Designing a nanobody against an ACB domain-containing protein

An aspartate at the start of a helix, flanked by serines and close to several leucines, marks the site on this target, an ACB domain-containing protein from a viral metagenome. All structures and outcomes here come from a prediction model and may not reflect real binding.

Target sequence: MELNLEQQFQDYVALIKTKDPLPSDSDLLILYGLYKQSTQGDCNTPQPWSIQLAARARWDAWYKNYGMDRNVAMEKYIEKVNELMDEQNGGQ

Starting nanobody: QVQLQESGGGLVQAGGSLRLSCAASGNPLSDYLVGWYRQAPGKEREFVAAIYSDGRIVYADSVKGRFTISRDNAKNTVYLQMNSLKPEDTAVYYCASVLYGYWGQGTQVTVSS

Co-folded model of the target and the binder:
């Protein structure tokens, strides 16, 4: 049985929430940017002020993926989650 | 989960100094964007200062030149050095893991004139 990419993507969104310890902010922002590109496409909002820390960091992460095809963003998201879960599990 | 504990608050006269600490258990604070916020009675919580995992620092205009944020990775602690304190700095000060939305319980700073 071959699942569509969107279904696999959503399964991995759920999977990363189980990671312990939590991802670093760098990895969290990579995942966030790919998630936004996957679900909403190119960044289409104004950049927040620098003192709006969380909003600014998340926006910058989303903007980094500007122009990336949505399916490519989903594939990269899945790959990143696999990488993080493998590092956490220590290769079992 | 990141658990944050602020300390170092107290009563100080205007012009004085205090150093606040934000200590974490478990995860290293050096992996996270750590911010200090404050809330005075009847006012909204406002941003004070932050330090990014890569060491970049941001200050609110109202505290620039008077407050200094720093991090000691060996102690897993972020500090807020507050100099030249004014009565308008009176507030409960909170540290936060900003992107994850985890907050400490706060430490009271009271600046008397």
């Amino acid at each position: 049985m071959e699942l569509n990419l969107e279904q696999q993507f959503q399964d991995y969104v759920a999977l990363i929430k189980t990671k312990d310890p939590l991802p670093s902010d760098s990895d969290l922002l990579i995942l966030y940017g790919l998630y936004k590109q996957s679900t909403q496409g190119d960044c289409n909002t104004p950049q927040p002020w620098s003192i709006q820390l969380a909003a600014r960091a998340r926006w910058d992460a989303w903007y980094k993926n500007y122009g990336m095809d949505r399916n490519v963003a989903m594939e990269k998201y899945i790959e990143k989650v696999n990488e993080l879960m493998d590092e956490q599990n220590g290769g079992q | 989960q990141v658990q944050l504990q602020e300390s170092g608050g107290g009563l100080v006269q205007a012009g004085g100094s205090l150093r606040l600490s934000c200590a974490a258990s478990g995860n290293p604070l050096s992996d996270y964007l750590v911010g200090w916020y404050r809330q005075a009675p009847g006012k909204e919580r406002e941003f004070v200062a932050a330090i990014y995992s890569d060491g970049r620092i941001v200050y609110a205009d109202s505290v620039k030149g008077r407050f200094t944020i720093s991090r000691d990775n060996a102690k897993n602690t972020v500090y807020l050095q507050m100099n030249s304190l004014k009565p308008e700095d009176t507030a409960v000060y909170y540290c936060a893991s900003v992107l994850y939305g985890y907050w400490g319980q706060g430490t009271q700073v009271t600046v008397s004139s």

Numbering runs sequentially along each chain, with no antibody scheme. That aspartate is the target's D25, and the binder's CDR1 lies against it. CDR3 meets the target's L22, L28, L29 and A54, while CDR2 and framework residue F47 cover the target's L53. Mutations always refer to the binder, and the starting nanobody is the first current lead.

1. Should I expect D31->E to boost binding? No, little change is predicted. Either acid at this CDR1 position rests against the target's S24 and makes a backbone-to-backbone hydrogen bond with its D25. That bond does not involve the side chain, which may explain why extra length matters little. The current lead stays.

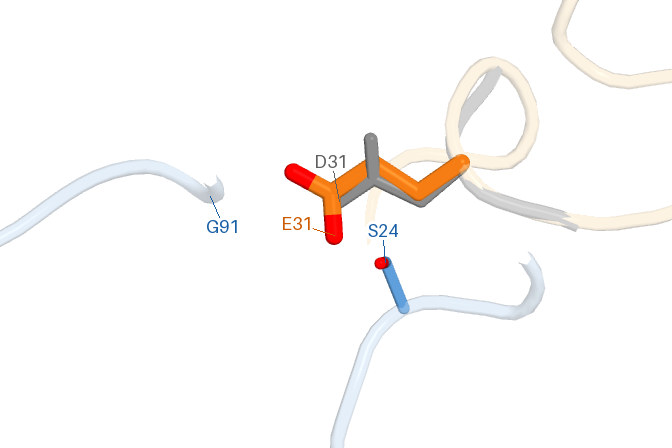
D31->E near the target's S24, with the old side chain gray, the new one orange and target residues blue. Here and below, any dashes link polar atoms that lie close in one sampled model; a bond that most other predictions lack is treated as absent in the text.

2. Is it correct to say that the Y102->L mutant outperforms the current lead? No, predicted binding is on par. The CDR3 tyrosine touches the target's L22, whereas leucine finds no lasting partner. This contact seems dispensable, and the mutation is not kept.

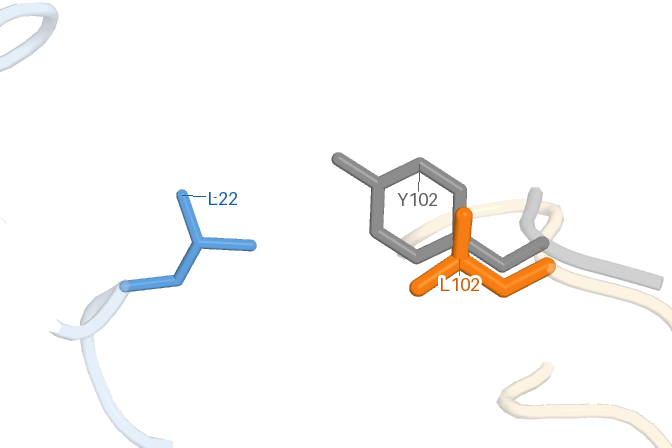
Y102->L beside the target's L22.

3. Would L99->A be a step backward? Yes, predicted binding worsens sharply. L99 in CDR3 nestles against the target's D25, L29 and A54, with a backbone hydrogen bond to its R58. With alanine, the model cannot place the binder reliably. A methyl group probably leaves too much of this largely nonpolar pocket empty.

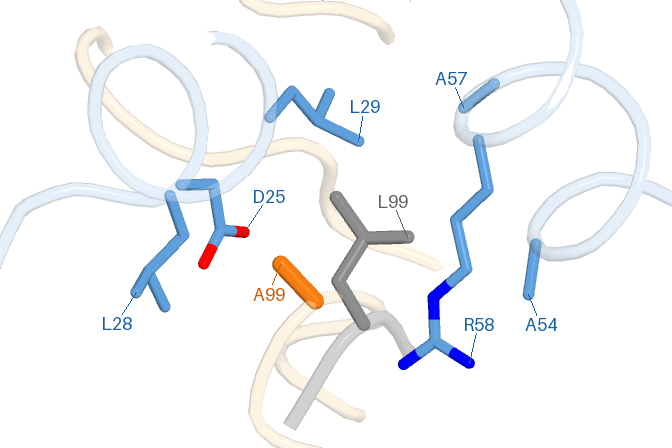
L99->A among the target's D25, L28, L29, A54 and R58.

4. Does the mutant with Y32->G and L99->F lose or gain affinity? It is predicted to lose a great deal. No dependable binding arrangement emerges. Glycine removes the CDR1 ring that lies against the target's D25, and phenylalanine may be too bulky for the leucine's pocket. Either could be responsible.

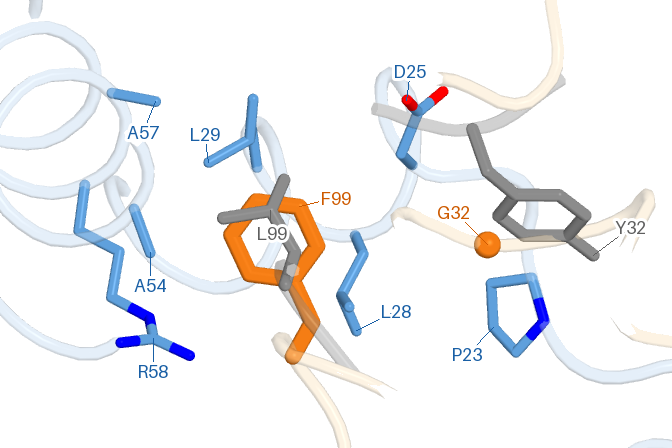
Y32->G and L99->F around the target's D25, L29 and A54.

5. What do Y32->R and L33->I do to affinity? Predicted affinity increases. Arginine keeps the tyrosine's contact with the target's D25, adding a salt bridge to it and a hydrogen bond to the backbone of its P23. Isoleucine preserves position 33's backbone bond to D25. Elsewhere, the binder's L99 reaches the target's L28, while its V58 leaves the target's L53. Charge pairing is a plausible cause, though neither mutation is tested alone. Both enter the current lead.

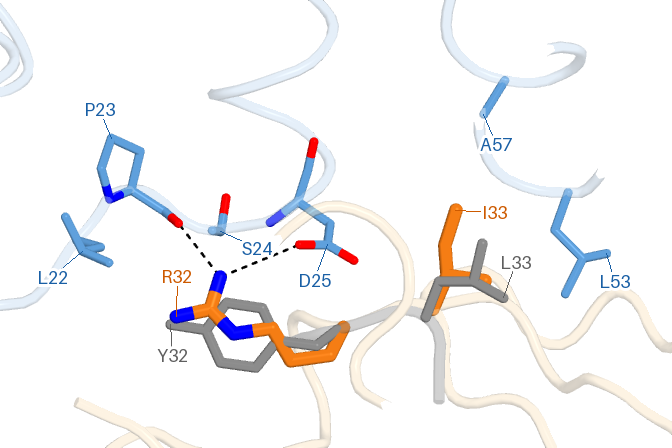
Y32->R and L33->I near the target's P23, D25 and L53.

6. Should I expect I33->N to boost binding? No, expect a decline. Asparagine retains the backbone bond to the target's D25 and even adds contact with that residue, so the contacts do not explain the loss. This CDR1 position may simply prefer a nonpolar side chain. I33 stays.

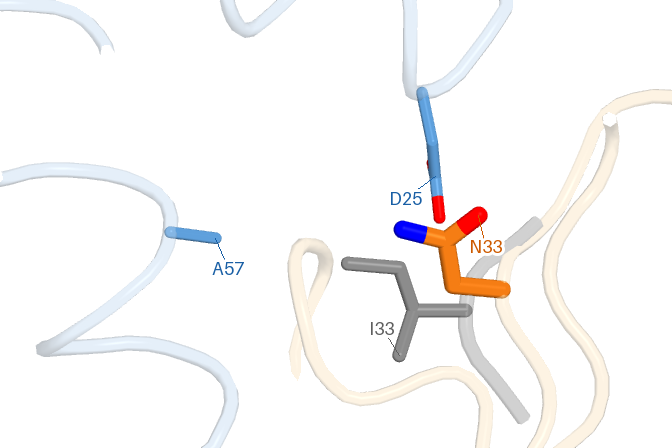
I33->N beside the target's D25 and A57.

7. Does the mutant with Y52->R and V98->T outperform the current lead? No, it is predicted to underperform badly. Y52 in CDR2 and V98 in CDR3 both lean on the target's L53, and V98 also meets its A54. The mutant's placement is uncertain. A charge and a hydroxyl probably suit this greasy patch poorly, but their effects cannot be separated.

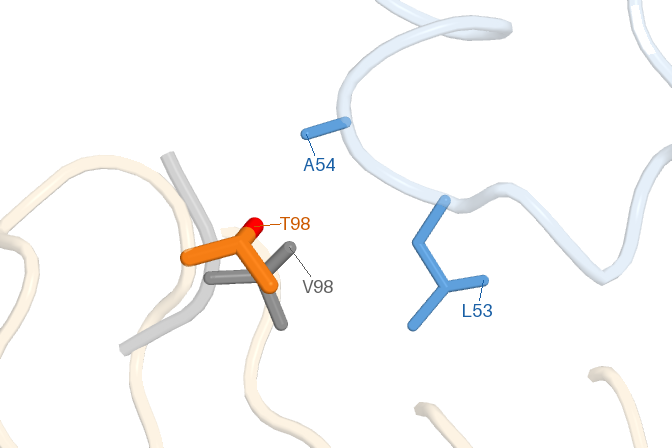
V98->T by the target's L53 and A54, with the mutant laid onto the earlier design's pose.

8. Would R32->K with L99->D be a step backward? Yes, a large one is predicted. The model finds no convincing fit. Lysine keeps the positive charge that pairs with the target's D25. Aspartate, however, brings a negative charge close to D25 and the target's L28 and L29, making it the likelier culprit.

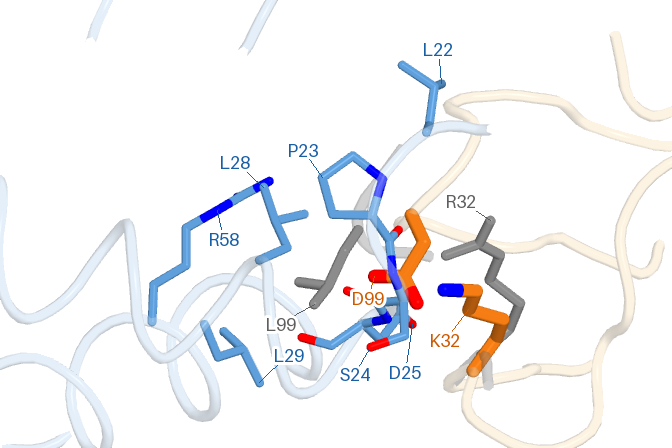
R32->K and L99->D near the target's D25, L28 and L29, with the mutant laid onto the earlier design's pose.

9. Does the mutant with R32->L and Y100->F lose or gain affinity? It loses affinity in the prediction. Both new side chains keep their packing, L32 against the target's D25 and F100, in CDR3, against its L22 and L28. However, the salt bridge disappears, as do both positions' hydrogen bonds to the target's P23 backbone. These losses apparently outweigh the binder's V58 regaining the target's L53.

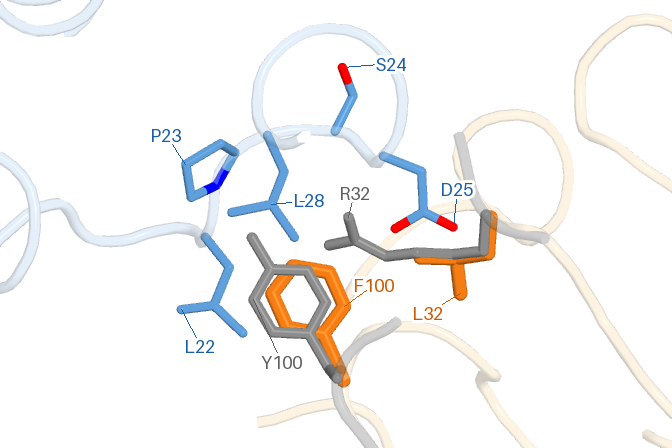
R32->L and Y100->F near the target's L22, P23, D25 and L28.

10. What do V58->L and V98->N do to affinity? Predicted affinity decreases. In CDR2, the longer leucine keeps contact with the target's I51 and also reaches its S50. Asparagine at 98 still touches the target's L53 but loses its A54. A polar amide may be a poor cover for that nonpolar surface, although the leucine could also contribute.

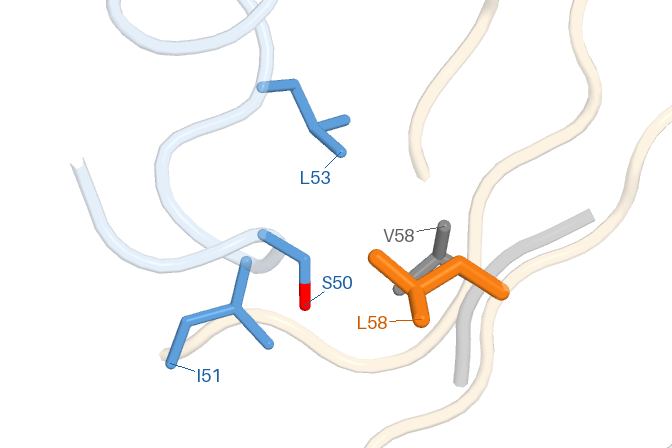
V58->L beside the target's S50, I51 and L53.

11. Should I expect Y100->W to boost binding? No, a decline is expected. Tryptophan keeps the target's L22 and L28 and adds packing against its P23, but trades the hydrogen bond to the P23 backbone for one to D25. Phenylalanine also lacks that bond, suggesting that tyrosine's hydroxyl is well placed.

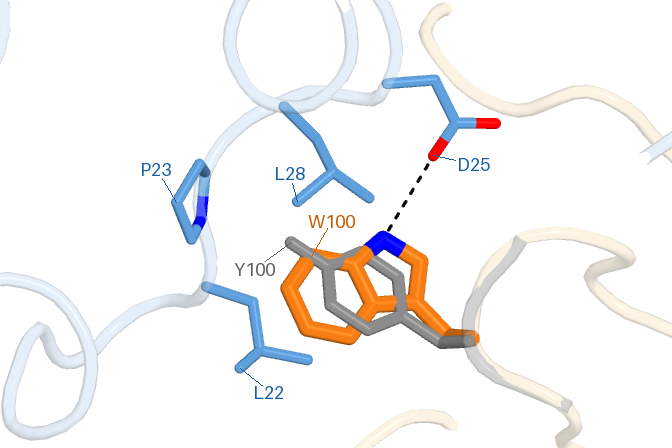
Y100->W among the target's L22, P23, D25 and L28.

12. Does the mutant with L99->G and Y102->F outperform the current lead? No, its predicted binding is far weaker. The model cannot settle on a complex. Y102 only grazes the target's L22 and tolerates an earlier replacement, so suspicion falls on glycine, which empties the leucine's pocket and may loosen CDR3.

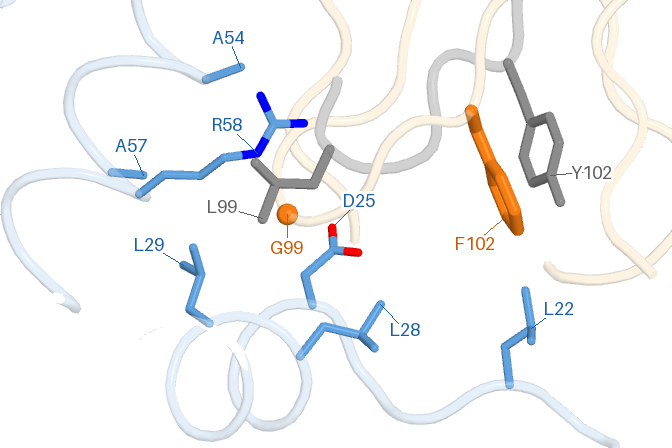
L99->G and Y102->F near the target's L22, L28, L29 and A54.

13. Would L99->A be a step backward now that the current lead has R32 and I33? Yes, predicted binding again worsens sharply. Leucine here contacts the target's D25, L28, L29, A54 and R58, and alanine leaves the binder without a reliable position. The revised CDR1 apparently cannot compensate.

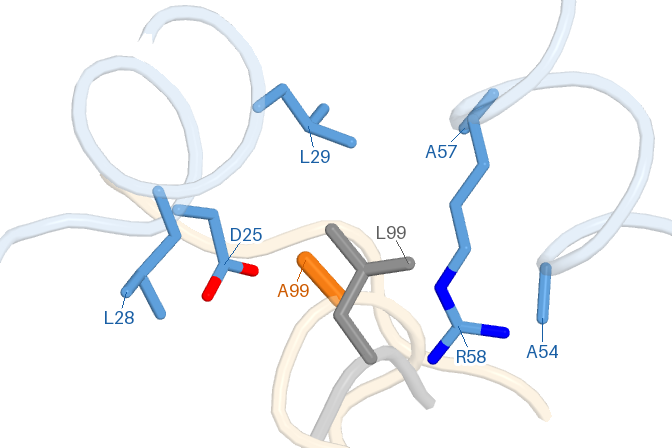
L99->A among the target's D25, L28, L29, A54 and R58.

14. Does the S53->N mutant lose or gain affinity? It is predicted to gain. The CDR2 serine has no consistent partner, while the longer asparagine reaches the target's D25 and hydrogen-bonds to its S26. The binder's I33 also gains the target's L53, and its Y52 bonds to the target's S50 backbone, though R32 loses its bond to P23. The added reach probably helps, and N53 joins the current lead.

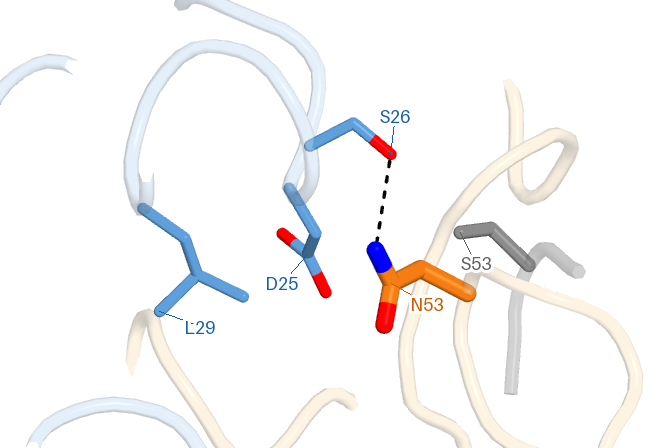
S53->N near the target's D25, S26 and L29.

15. What do D31->Q and R32->I do to affinity? Predicted affinity falls steeply. In the current lead, D31 hydrogen-bonds to the target's S24 and S26, and glutamine loses those bonds. Isoleucine touches the target's D25 but cannot form a salt bridge. The newly gained contacts of the binder's I33 and Y52 also vanish. The damage may be cumulative.

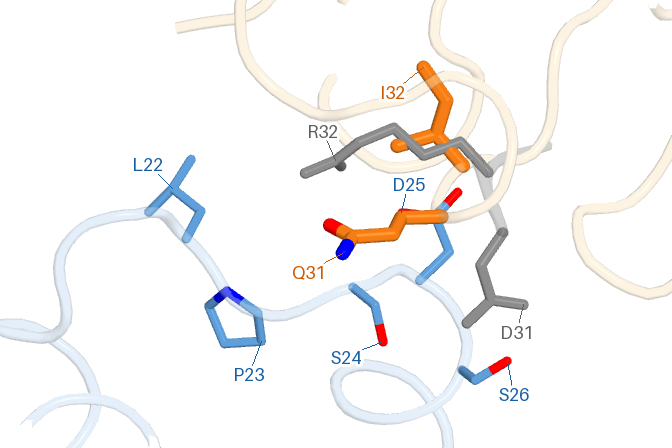
D31->Q and R32->I along the target's S24, D25 and S26.

16. Should I expect N27->G to boost binding? Yes, the model favors a boost. The CDR1 asparagine only brushes the target's P21 and L22, and glycine makes no regular contact, so the contacts offer no explanation. Glycine may let the loop bend more comfortably. G27 is carried into the current lead.

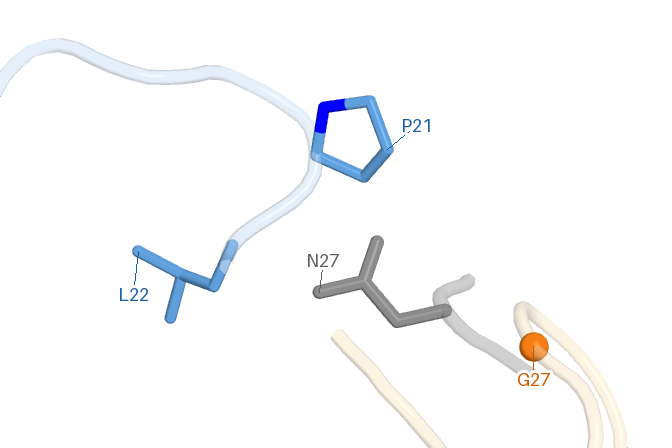
N27->G near the target's P21 and L22.

17. Does the mutant with Y52->V and V98->I outperform the current lead? No, it is predicted to underperform. Isoleucine keeps valine's contacts with the target's L53 and A54. At 52, valine loses both the tyrosine's packing against L53 and its bond to the target's S50 backbone. That is the more apparent cost, though crowding by isoleucine remains possible.

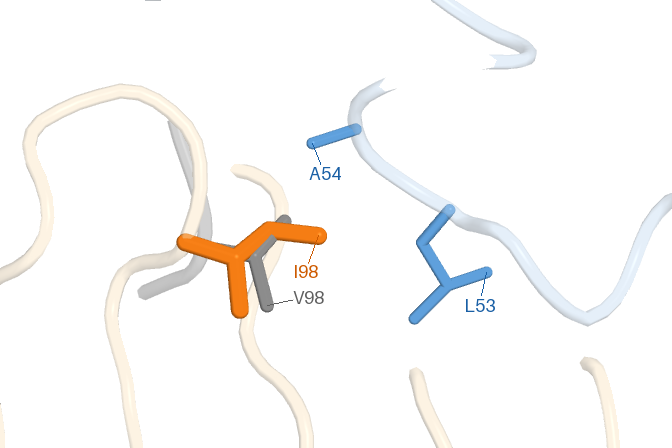
V98->I against the target's L53 and A54.

18. Would A50->G with N53->F be a step backward? No, it is a predicted step forward. Phenylalanine gives up the hydrogen bond to the target's S26 but spreads across its D25, S26 and L29. Glycine, also in CDR2, withdraws almost entirely from the target's L53, which the binder's V58 now contacts again. The binder's D31 loses its bonds to the target's S24 and S26. Broader packing may outweigh the lost bonds, but neither mutation can be credited alone. Both are kept.

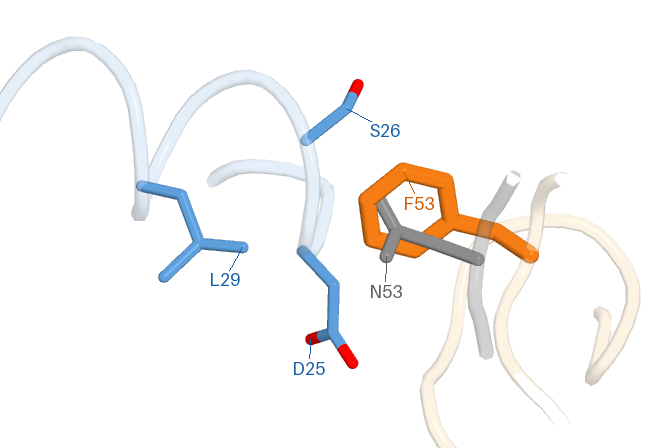
N53->F against the target's D25, S26 and L29.

This last mutant is the best overall, combining N27->G, Y32->R, L33->I, A50->G and S53->F. Its interface is modelled with confidence, and its predicted binding is far better than the starting nanobody's.

Final sequence: QVQLQESGGGLVQAGGSLRLSCAASGGPLSDRIVGWYRQAPGKEREFVAGIYFDGRIVYADSVKGRFTISRDNAKNTVYLQMNSLKPEDTAVYYCASVLYGYWGQGTQVTVSS

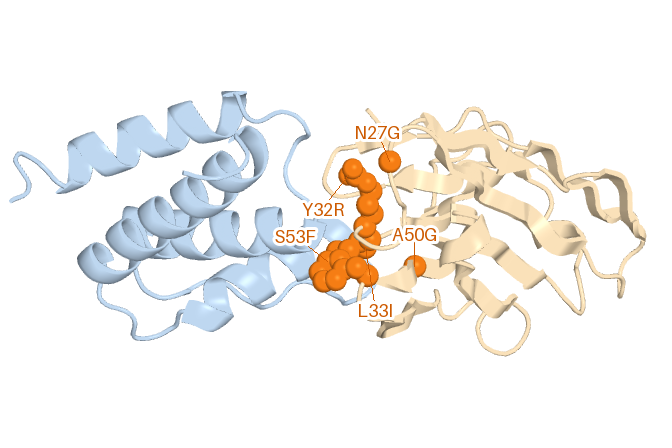
The final complex, with the target pale blue, the binder pale orange and side chains that differ from the start as orange spheres.

The predictions favor a binder that surrounds the target's D25 and covers the nonpolar surface nearby. Leucine at binder position 99 appears central, filling the pocket formed by the target's L28, L29 and A54. Every mutant that replaces it fares far worse. In CDR1, the favored combination is arginine at 32 to pair with D25, isoleucine at 33 and glycine at 27, with the backbone at 31 and 33 bonding to D25.

Tyrosine at binder position 100 offers a ring for the target's L22 and L28 and a hydroxyl for its P23 backbone. The binder's F47, Y52, V58 and V98 are worth retaining around the target's L53. Binder position 53 favors a side chain long enough to reach the target's D25 and S26, with phenylalanine doing best alongside G50. The predictions discourage polar replacements at 33 and 98, tryptophan at 100, and giving up the positive charge at 32, although the evidence at 32 and 98 comes only from paired mutations.